Researcher: The target is a ThiS family protein from Pseudomonadota: MCSDQAADTVAAGQETIRLQIKLFASLHVYLPAGAERNEVTAEYPAGITPNALLAELGVPREMAHLVLRNGVYIKPGERDQPVLVDGDAFAVWPPVAGG

The starting design is an 80-residue minibinder: SVDAFIAAFARRMKTFFENVVEDYGEEAEDHFEFFGDEIFDVFAEENEPRGPQYPSKETRARMKAEWDKAREKAIAKLYQ

Here is the predicted structure of the unmutated complex.
């Protein structure tokens, strides 16, 4: 029962990364406090995945259509991979026709 | 060099558009029609080389040309 241990990295909170978050069109409503011009820089746990980051932002998964890391497309199948590193830009657009 | 950068950019754009079209099909065409200029601006802002050897107007125009070419090729494949 007592096996619930936080991962050493996550529980310590010492490993965070800074990401420049850019949410476009209707998604701007999900930007954290302090955002300007559709973007904000904020800190997240190292190893956070694109899907986990979207969840932290409150963006429904179906509302994340085009997702870029530093101008590189993140395919939907790669969004559960820890591809984000310190200093990355993370840009998201919503679907056009299906919301 | 600018030429080497543009060649690399063209290869990235080809892959980018092919992947998005593969994932979203005809929705990709609508997405690029509605958001394309904004998406290109993000790509250019995040990928354009900076410095005195990279004149920004000329480099950006060449990037846009490769962007448009890759988009047209990928969209054309949807209808073939």
């Amino acid at each position: 029962m007592c096996s619930d241990q936080a991962a050493d990295t996550v529980a310590a909170g010492q490993e965070t990364i800074r990401l420049q978050i850019k949410l476009f069109a209707s998604l701007h409503v999900y930007l954290p406090a302090g955002a300007e011009r559709n973007e904000v820089t904020a800190e997240y746990p190292a190893g956070i995945t694109p899907n986990a980051l979207l969840a932290e932002l409150g963006v429904p998964r179906e509302m994340a259509h085009l997702v870029l890391r530093n101008g590189v497309y993140i395919k939907p199948g790669e969004r559960d991979q820890p591809v984000l590193v310190d200093g990355d830009a993370f840009a998201v657009w919503p679907p056009v026709a299906g919301g | 060099s600018v030429d080497a950068f543009i060649a690399a950019f063209a290869r990235r754009m080809k892959t980018f558009f092919e992947n998005v079209v593969e994932d979203y099909g005809e929705e990709a065409e609508d997405h690029f029609e509605f958001f394309g200029d904004e998406i290109f601006d993000v790509f250019a802002e995040e990928n354009e080389p900076r410095g005195p050897q990279y004149p920004s107007k000329e480099t950006r125009a060449r990037m846009k040309a490769e962007w448009d070419k890759a988009r047209e090729k990928a969209i054309a494949k949807l209808y073939q």

How does it sit?

Modeller: Every structure and outcome here is predicted, not measured. Binder helix 1 lies against target His65, Leu66 and Tyr73. Helix 2 crosses the target's strands, covering Trp93 and Leu68 and reaching its loops at Val96 and Gly71. Each round is compared with the incumbent, the best design so far.

Researcher: Is binding better after binder mutations Tyr24Leu and Phe35Tyr, or not?

Modeller: Not better; it is predicted to be about unchanged, so the start stays. Leu24 still touches target His65 but cannot hydrogen-bond to its backbone. Tyr35 keeps phenylalanine's partners.

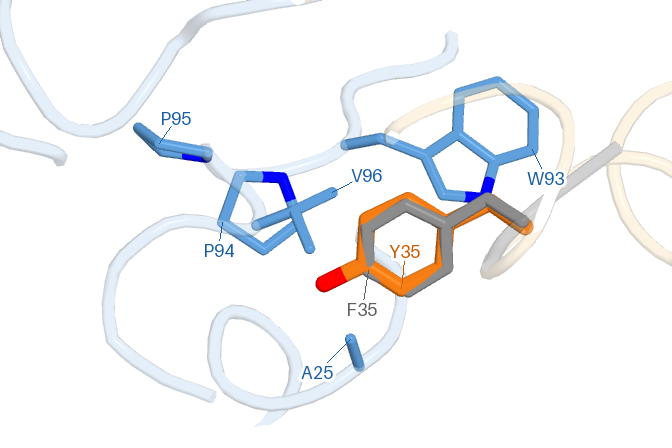
Phe35Tyr near target Ala25, Trp93 and Val96, with the old side chain gray, the new orange and target residues blue. Each close-up shows one of several predicted models, with close polar atoms joined by dashes; the text follows the consensus of the predictions, so the two can differ.

Researcher: Can the His31Met, Phe43His, Glu46Asn variant out-bind the incumbent?

Modeller: No, it is predicted to fall far short, with no reliable placement. The original residues held target His65, Leu68 and Lys22 respectively, but the blame cannot be apportioned.

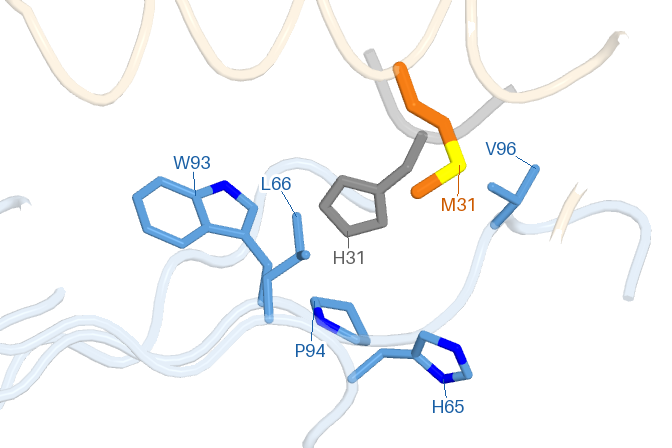
His31Met near target His65, Leu66 and Trp93.

Researcher: Which direction does binding move with Phe43Ile?

Modeller: Sharply upward in the prediction, making this the incumbent. Isoleucine keeps the contacts with target Leu68 and Gly71, while binder Asn47 gains a hydrogen bond to the target's Asn70 backbone. A smaller hydrophobic group may let the helix settle closer.

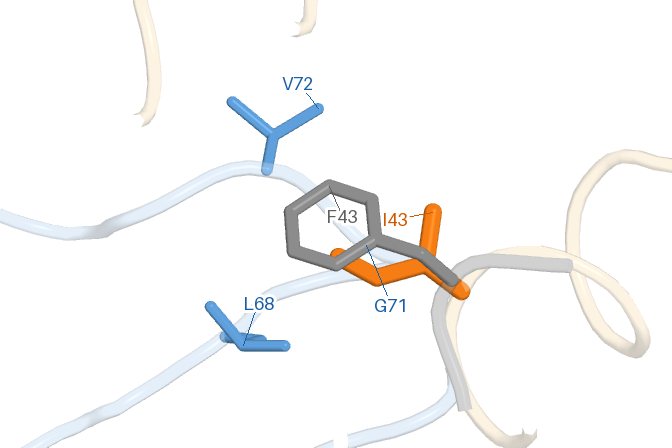
Phe43Ile near target Leu68 and Gly71.

Researcher: How does Phe35Tyr alone fare against the incumbent?

Modeller: It is predicted to fare worse. Either ring meets target Ala25, Trp93, Pro94 and Val96. The hydroxyl may suit this nonpolar patch poorly, and binder Phe16 also loses target Leu68.

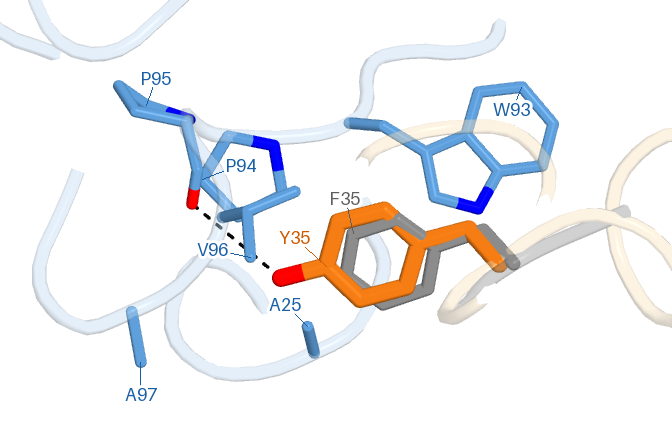
Phe35Tyr near target Ala25, Trp93 and Pro94.

Researcher: Is binding better after Glu38Phe, or not?

Modeller: Not. It is predicted to be far worse, without a dependable pose. Glutamate lay against target Phe24 and Trp93, hydrogen-bonding to the latter. A rigid ring may not fit there.

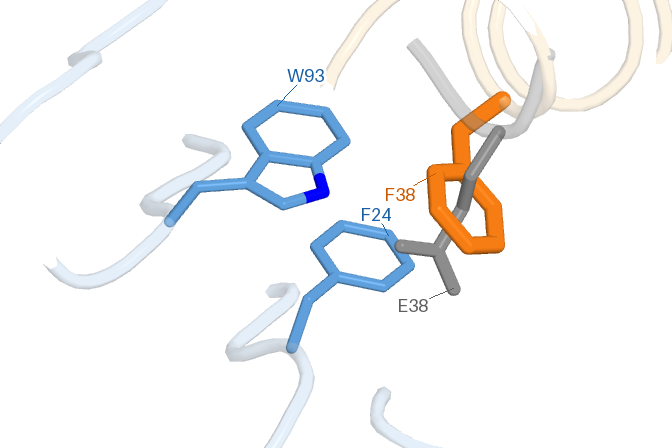
Glu38Phe, overlaid on the earlier design's pose, near target Phe24 and Trp93.

Researcher: Can Phe35Leu, Glu38Ile and Glu46Ser together beat the incumbent?

Modeller: No, predicted binding falls far short, and the placement is uncertain. The mutations remove a ring and a hydrogen bond at target Trp93, plus a salt bridge to target Lys22. Any could matter.

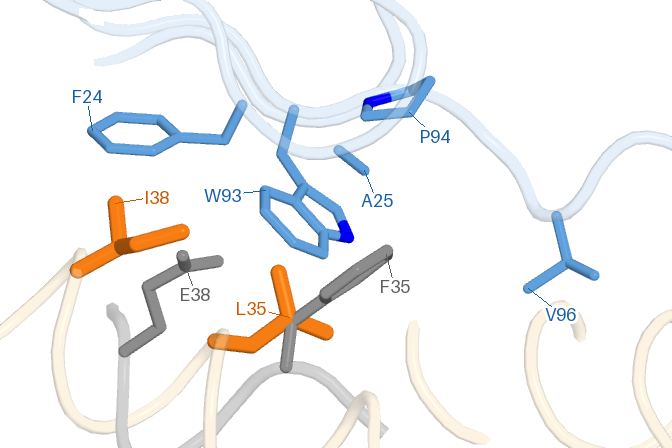
Glu38Ile and Phe35Leu near target Phe24, Trp93 and Val96.

Researcher: Which way does binding move with Phe35Trp?

Modeller: Downward, as modelled. Tryptophan keeps the same partners, but binder His31 loses target Leu66 and Trp93, suggesting that the larger ring crowds its neighbour.

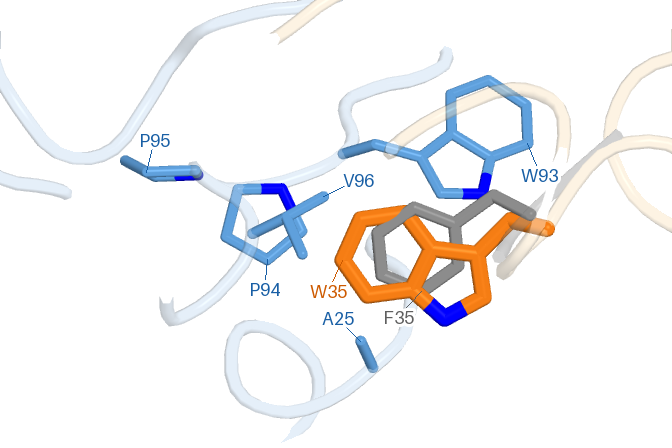
Phe35Trp near target Ala25, Trp93 and Val96.

Researcher: How does the Asp30Lys, Phe35Tyr, Pro49Lys variant fare?

Modeller: It is predicted to fare better, and all three carry forward. Lys30 rests more fully on target Val96, Lys49 grazes target Gln20, and binder Glu45 gains a salt bridge to target Lys22, though Asn47's hydrogen bond goes. Since Tyr35 alone hurt, the lysines probably help, perhaps through longer reach or the removal of a helix-straining proline.

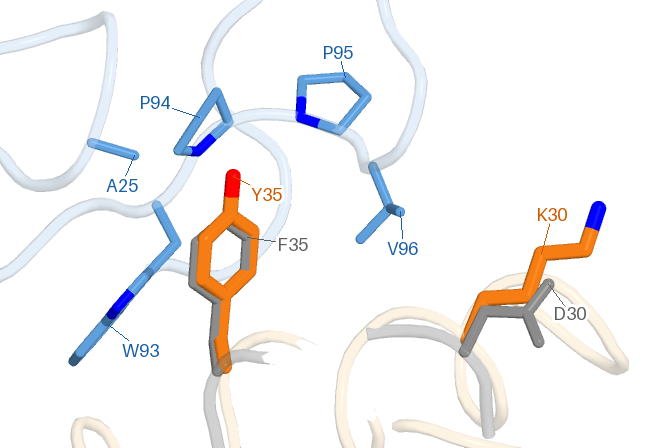
Phe35Tyr and Asp30Lys near target Trp93 and Val96.

Researcher: Is binding better after Glu38Arg?

Modeller: Not better; it is predicted to be about level, so glutamate stays. Arginine lies against target Phe24 and Trp93 without the hydrogen bond. A flexible, polar-tipped chain may matter more here than charge.

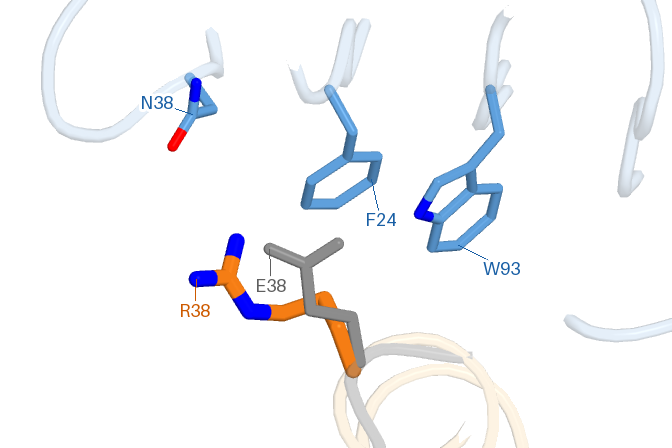
Glu38Arg near target Phe24, Asn38 and Trp93.

Researcher: Can Tyr35Ile with Glu46Asp out-bind the incumbent?

Modeller: No, it falls far short in the prediction. Ile35 keeps target Trp93 but loses Ala25, Pro94 and Val96. Asp46 gains a salt bridge and a hydrogen bond, so the missing ring is the likelier cause.

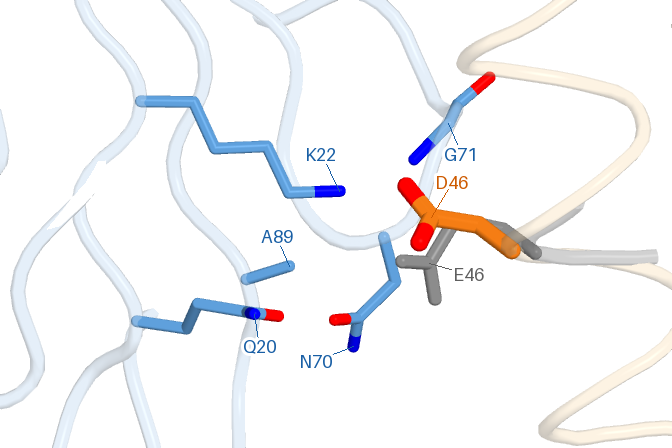
Glu46Asp near target Lys22, Asn70 and Gly71.

Researcher: Which direction does binding move with Tyr24Phe and His31Phe?

Modeller: Upward, by prediction, and both join the incumbent. Each gives up a hydrogen bond to the target backbone. Binder Phe24 trades target Tyr73 for Leu66, while Phe31 still covers target His65, Leu66, Trp93 and Val96. Less polar rings plausibly suit this surface, though neither mutation is isolated.

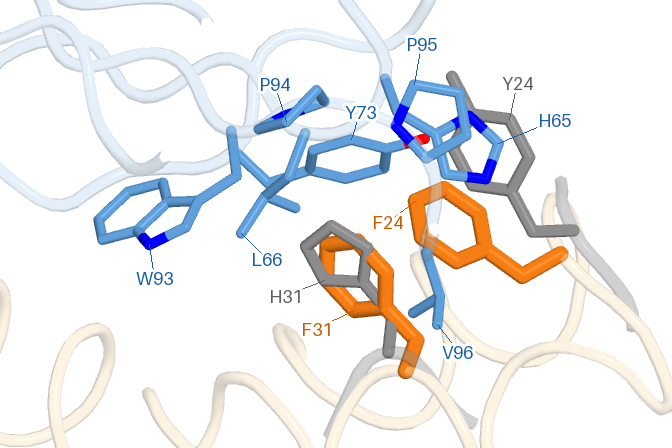
His31Phe and Tyr24Phe near target His65, Leu66 and Trp93.

Researcher: How do Asp37Gly and Val42Thr fare together?

Modeller: About equally in the prediction, so neither is kept. Position 37 has no steady target contact either way. Thr42 keeps target Trp93 but loses target Phe24, perhaps offset by new polar contacts elsewhere.

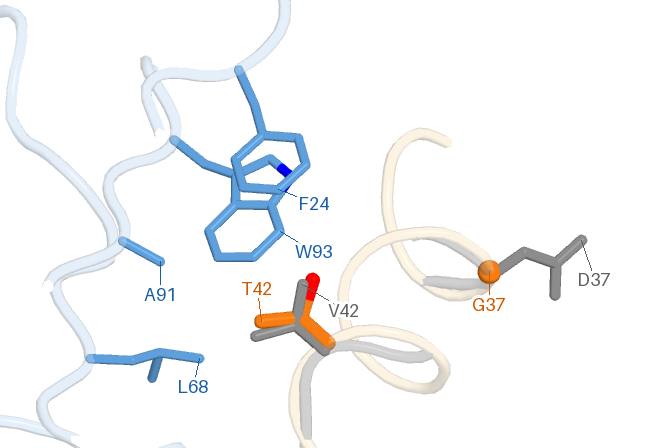
Val42Thr and Asp37Gly, with target Phe24 and Trp93.

Researcher: Is binding better after Phe24Thr, Ile39Phe and Val42Gln, or not?

Modeller: Not. It is predicted to be much worse. Binder positions 24 and 16 lose target Leu66, and Glu38 loses its hydrogen bond to target Trp93. Gln42 keeps valine's partners, and Phe39 adds target Leu68, though its bulk may disturb the surrounding fit.

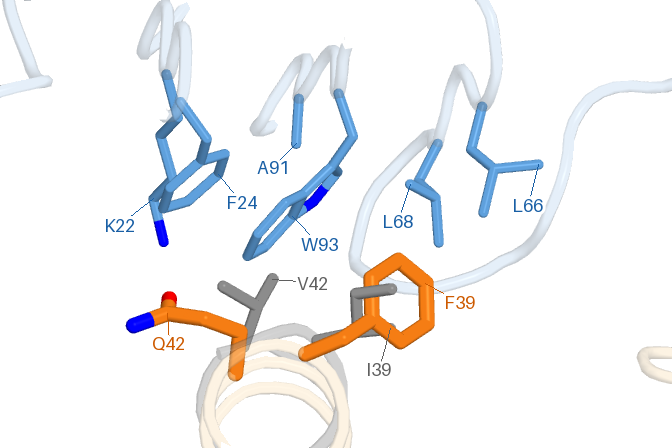
Ile39Phe and Val42Gln near target Leu66, Leu68 and Trp93.

Researcher: Can the Asp23Trp, Phe24Ser, Lys49Gln variant out-bind the incumbent?

Modeller: No, modelled binding falls far short. Trp23 shifts onto target His65 and Leu66, which Ser24 abandons. Aspartate's hydrogen bond to target Tyr73 and salt bridge to target Lys75 vanish. Position 49 remains peripheral.

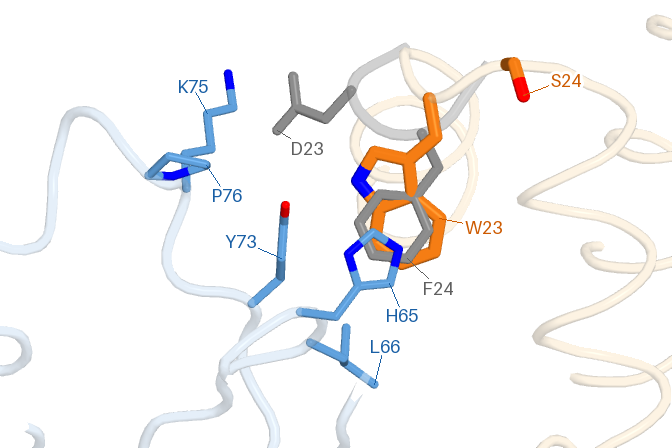
Asp23Trp and Phe24Ser near target His65, Tyr73 and Lys75.

Researcher: Where does binding move with Val20Ile, Phe34Val and Glu46Ala?

Modeller: Nowhere much; the prediction stays flat and the incumbent stands. Ile20 loses target Leu66 and Ala46 loses target Gly71, while Val34 still reaches target Val96. These positions appear tolerant.

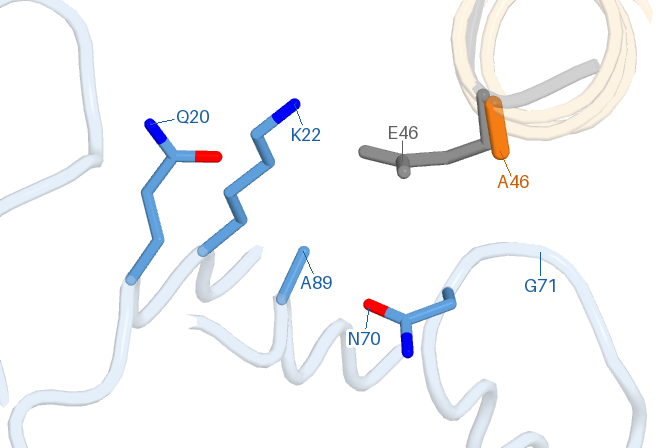
Glu46Ala near target Lys22, Asn70 and Gly71.

Researcher: How does the Phe24Asn, Lys30Ile, Tyr35Val variant fare?

Modeller: Far worse, as modelled. Asn24 loses target Leu66, Ile30 only brushes target Val96, and Val35 retains just target Trp93. Shrinking both rings probably leaves too much nonpolar surface uncovered.

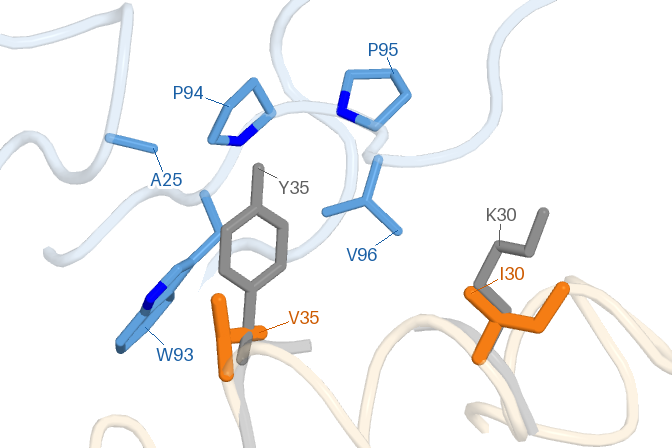
Tyr35Val and Lys30Ile near target Trp93 and Val96.

Researcher: Is binding better after Phe24Met?

Modeller: Not better; it is predicted to be about the same, so phenylalanine stays. Methionine also reaches target His65 and Leu66, suggesting that this position does not require a ring.

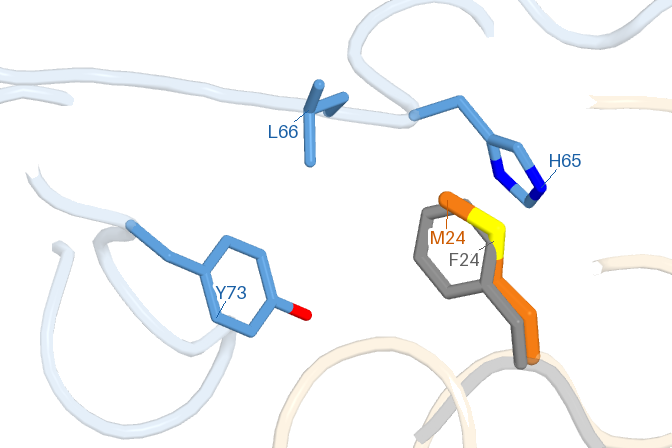
Phe24Met near target His65, Leu66 and Tyr73.

Researcher: Can Asn19Val, Phe34Leu and Arg50Gln together beat the incumbent?

Modeller: No, the prediction is roughly a tie. Val19 adds contact with target Lys75, which loses its salt bridge to binder Asp23. Leu34 and Gln50 now only skim target Val96 and Asn70 respectively, at little apparent net cost.

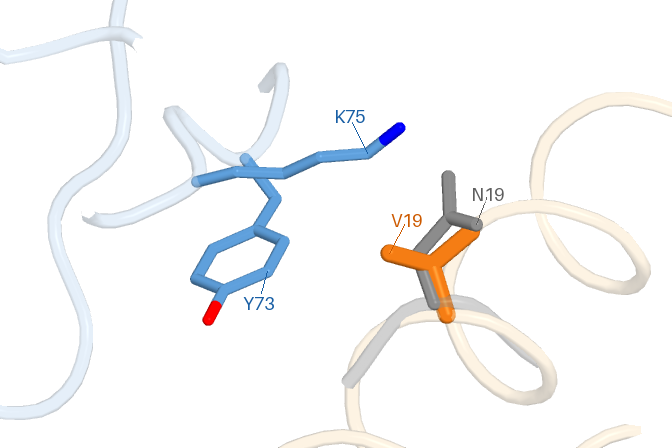
Asn19Val near target Tyr73 and Lys75.

Researcher: Which design is best overall?

Modeller: The one carrying Tyr24Phe, Asp30Lys, His31Phe, Phe35Tyr, Phe43Ile and Pro49Lys, which is confidently placed and predicted to bind far better than the start: SVDAFIAAFARRMKTFFENVVEDFGEEAEKFFEFYGDEIFDVIAEENEKRGPQYPSKETRARMKAEWDKAREKAIAKLYQ

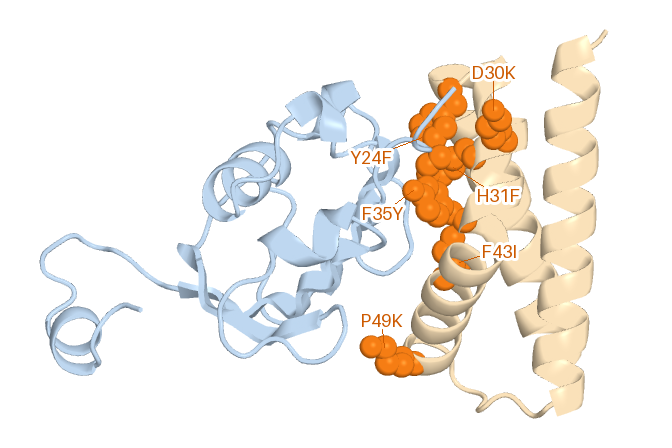
The final complex, with the target pale blue, the binder pale orange and mutated side chains as orange spheres.

Researcher: What does this target want from a binder?

Modeller: The predictions favor closely fitted hydrophobic cover over target Leu66, Leu68 and Trp93, supplied by binder Phe16, Phe31, Ile39 and Ile43. Isoleucine in place of phenylalanine at 43 is the clearest single gain. Binder position 24 suits phenylalanine or methionine. Position 35 suits a six-membered ring reaching from target Trp93 to the nearby loops, with phenylalanine ahead of tyrosine in direct comparison.

Around that core, they favor glutamate or arginine at binder position 38, and Asp23 supplies polar contacts with target Tyr73 and Lys75. Binder positions 19, 20, 34, 37, 46 and 50 look more forgiving. They argue against tryptophan at 35 and phenylalanine at 38 and, on evidence from combined mutations only, against aliphatic residues at 35 and small polar ones at 24.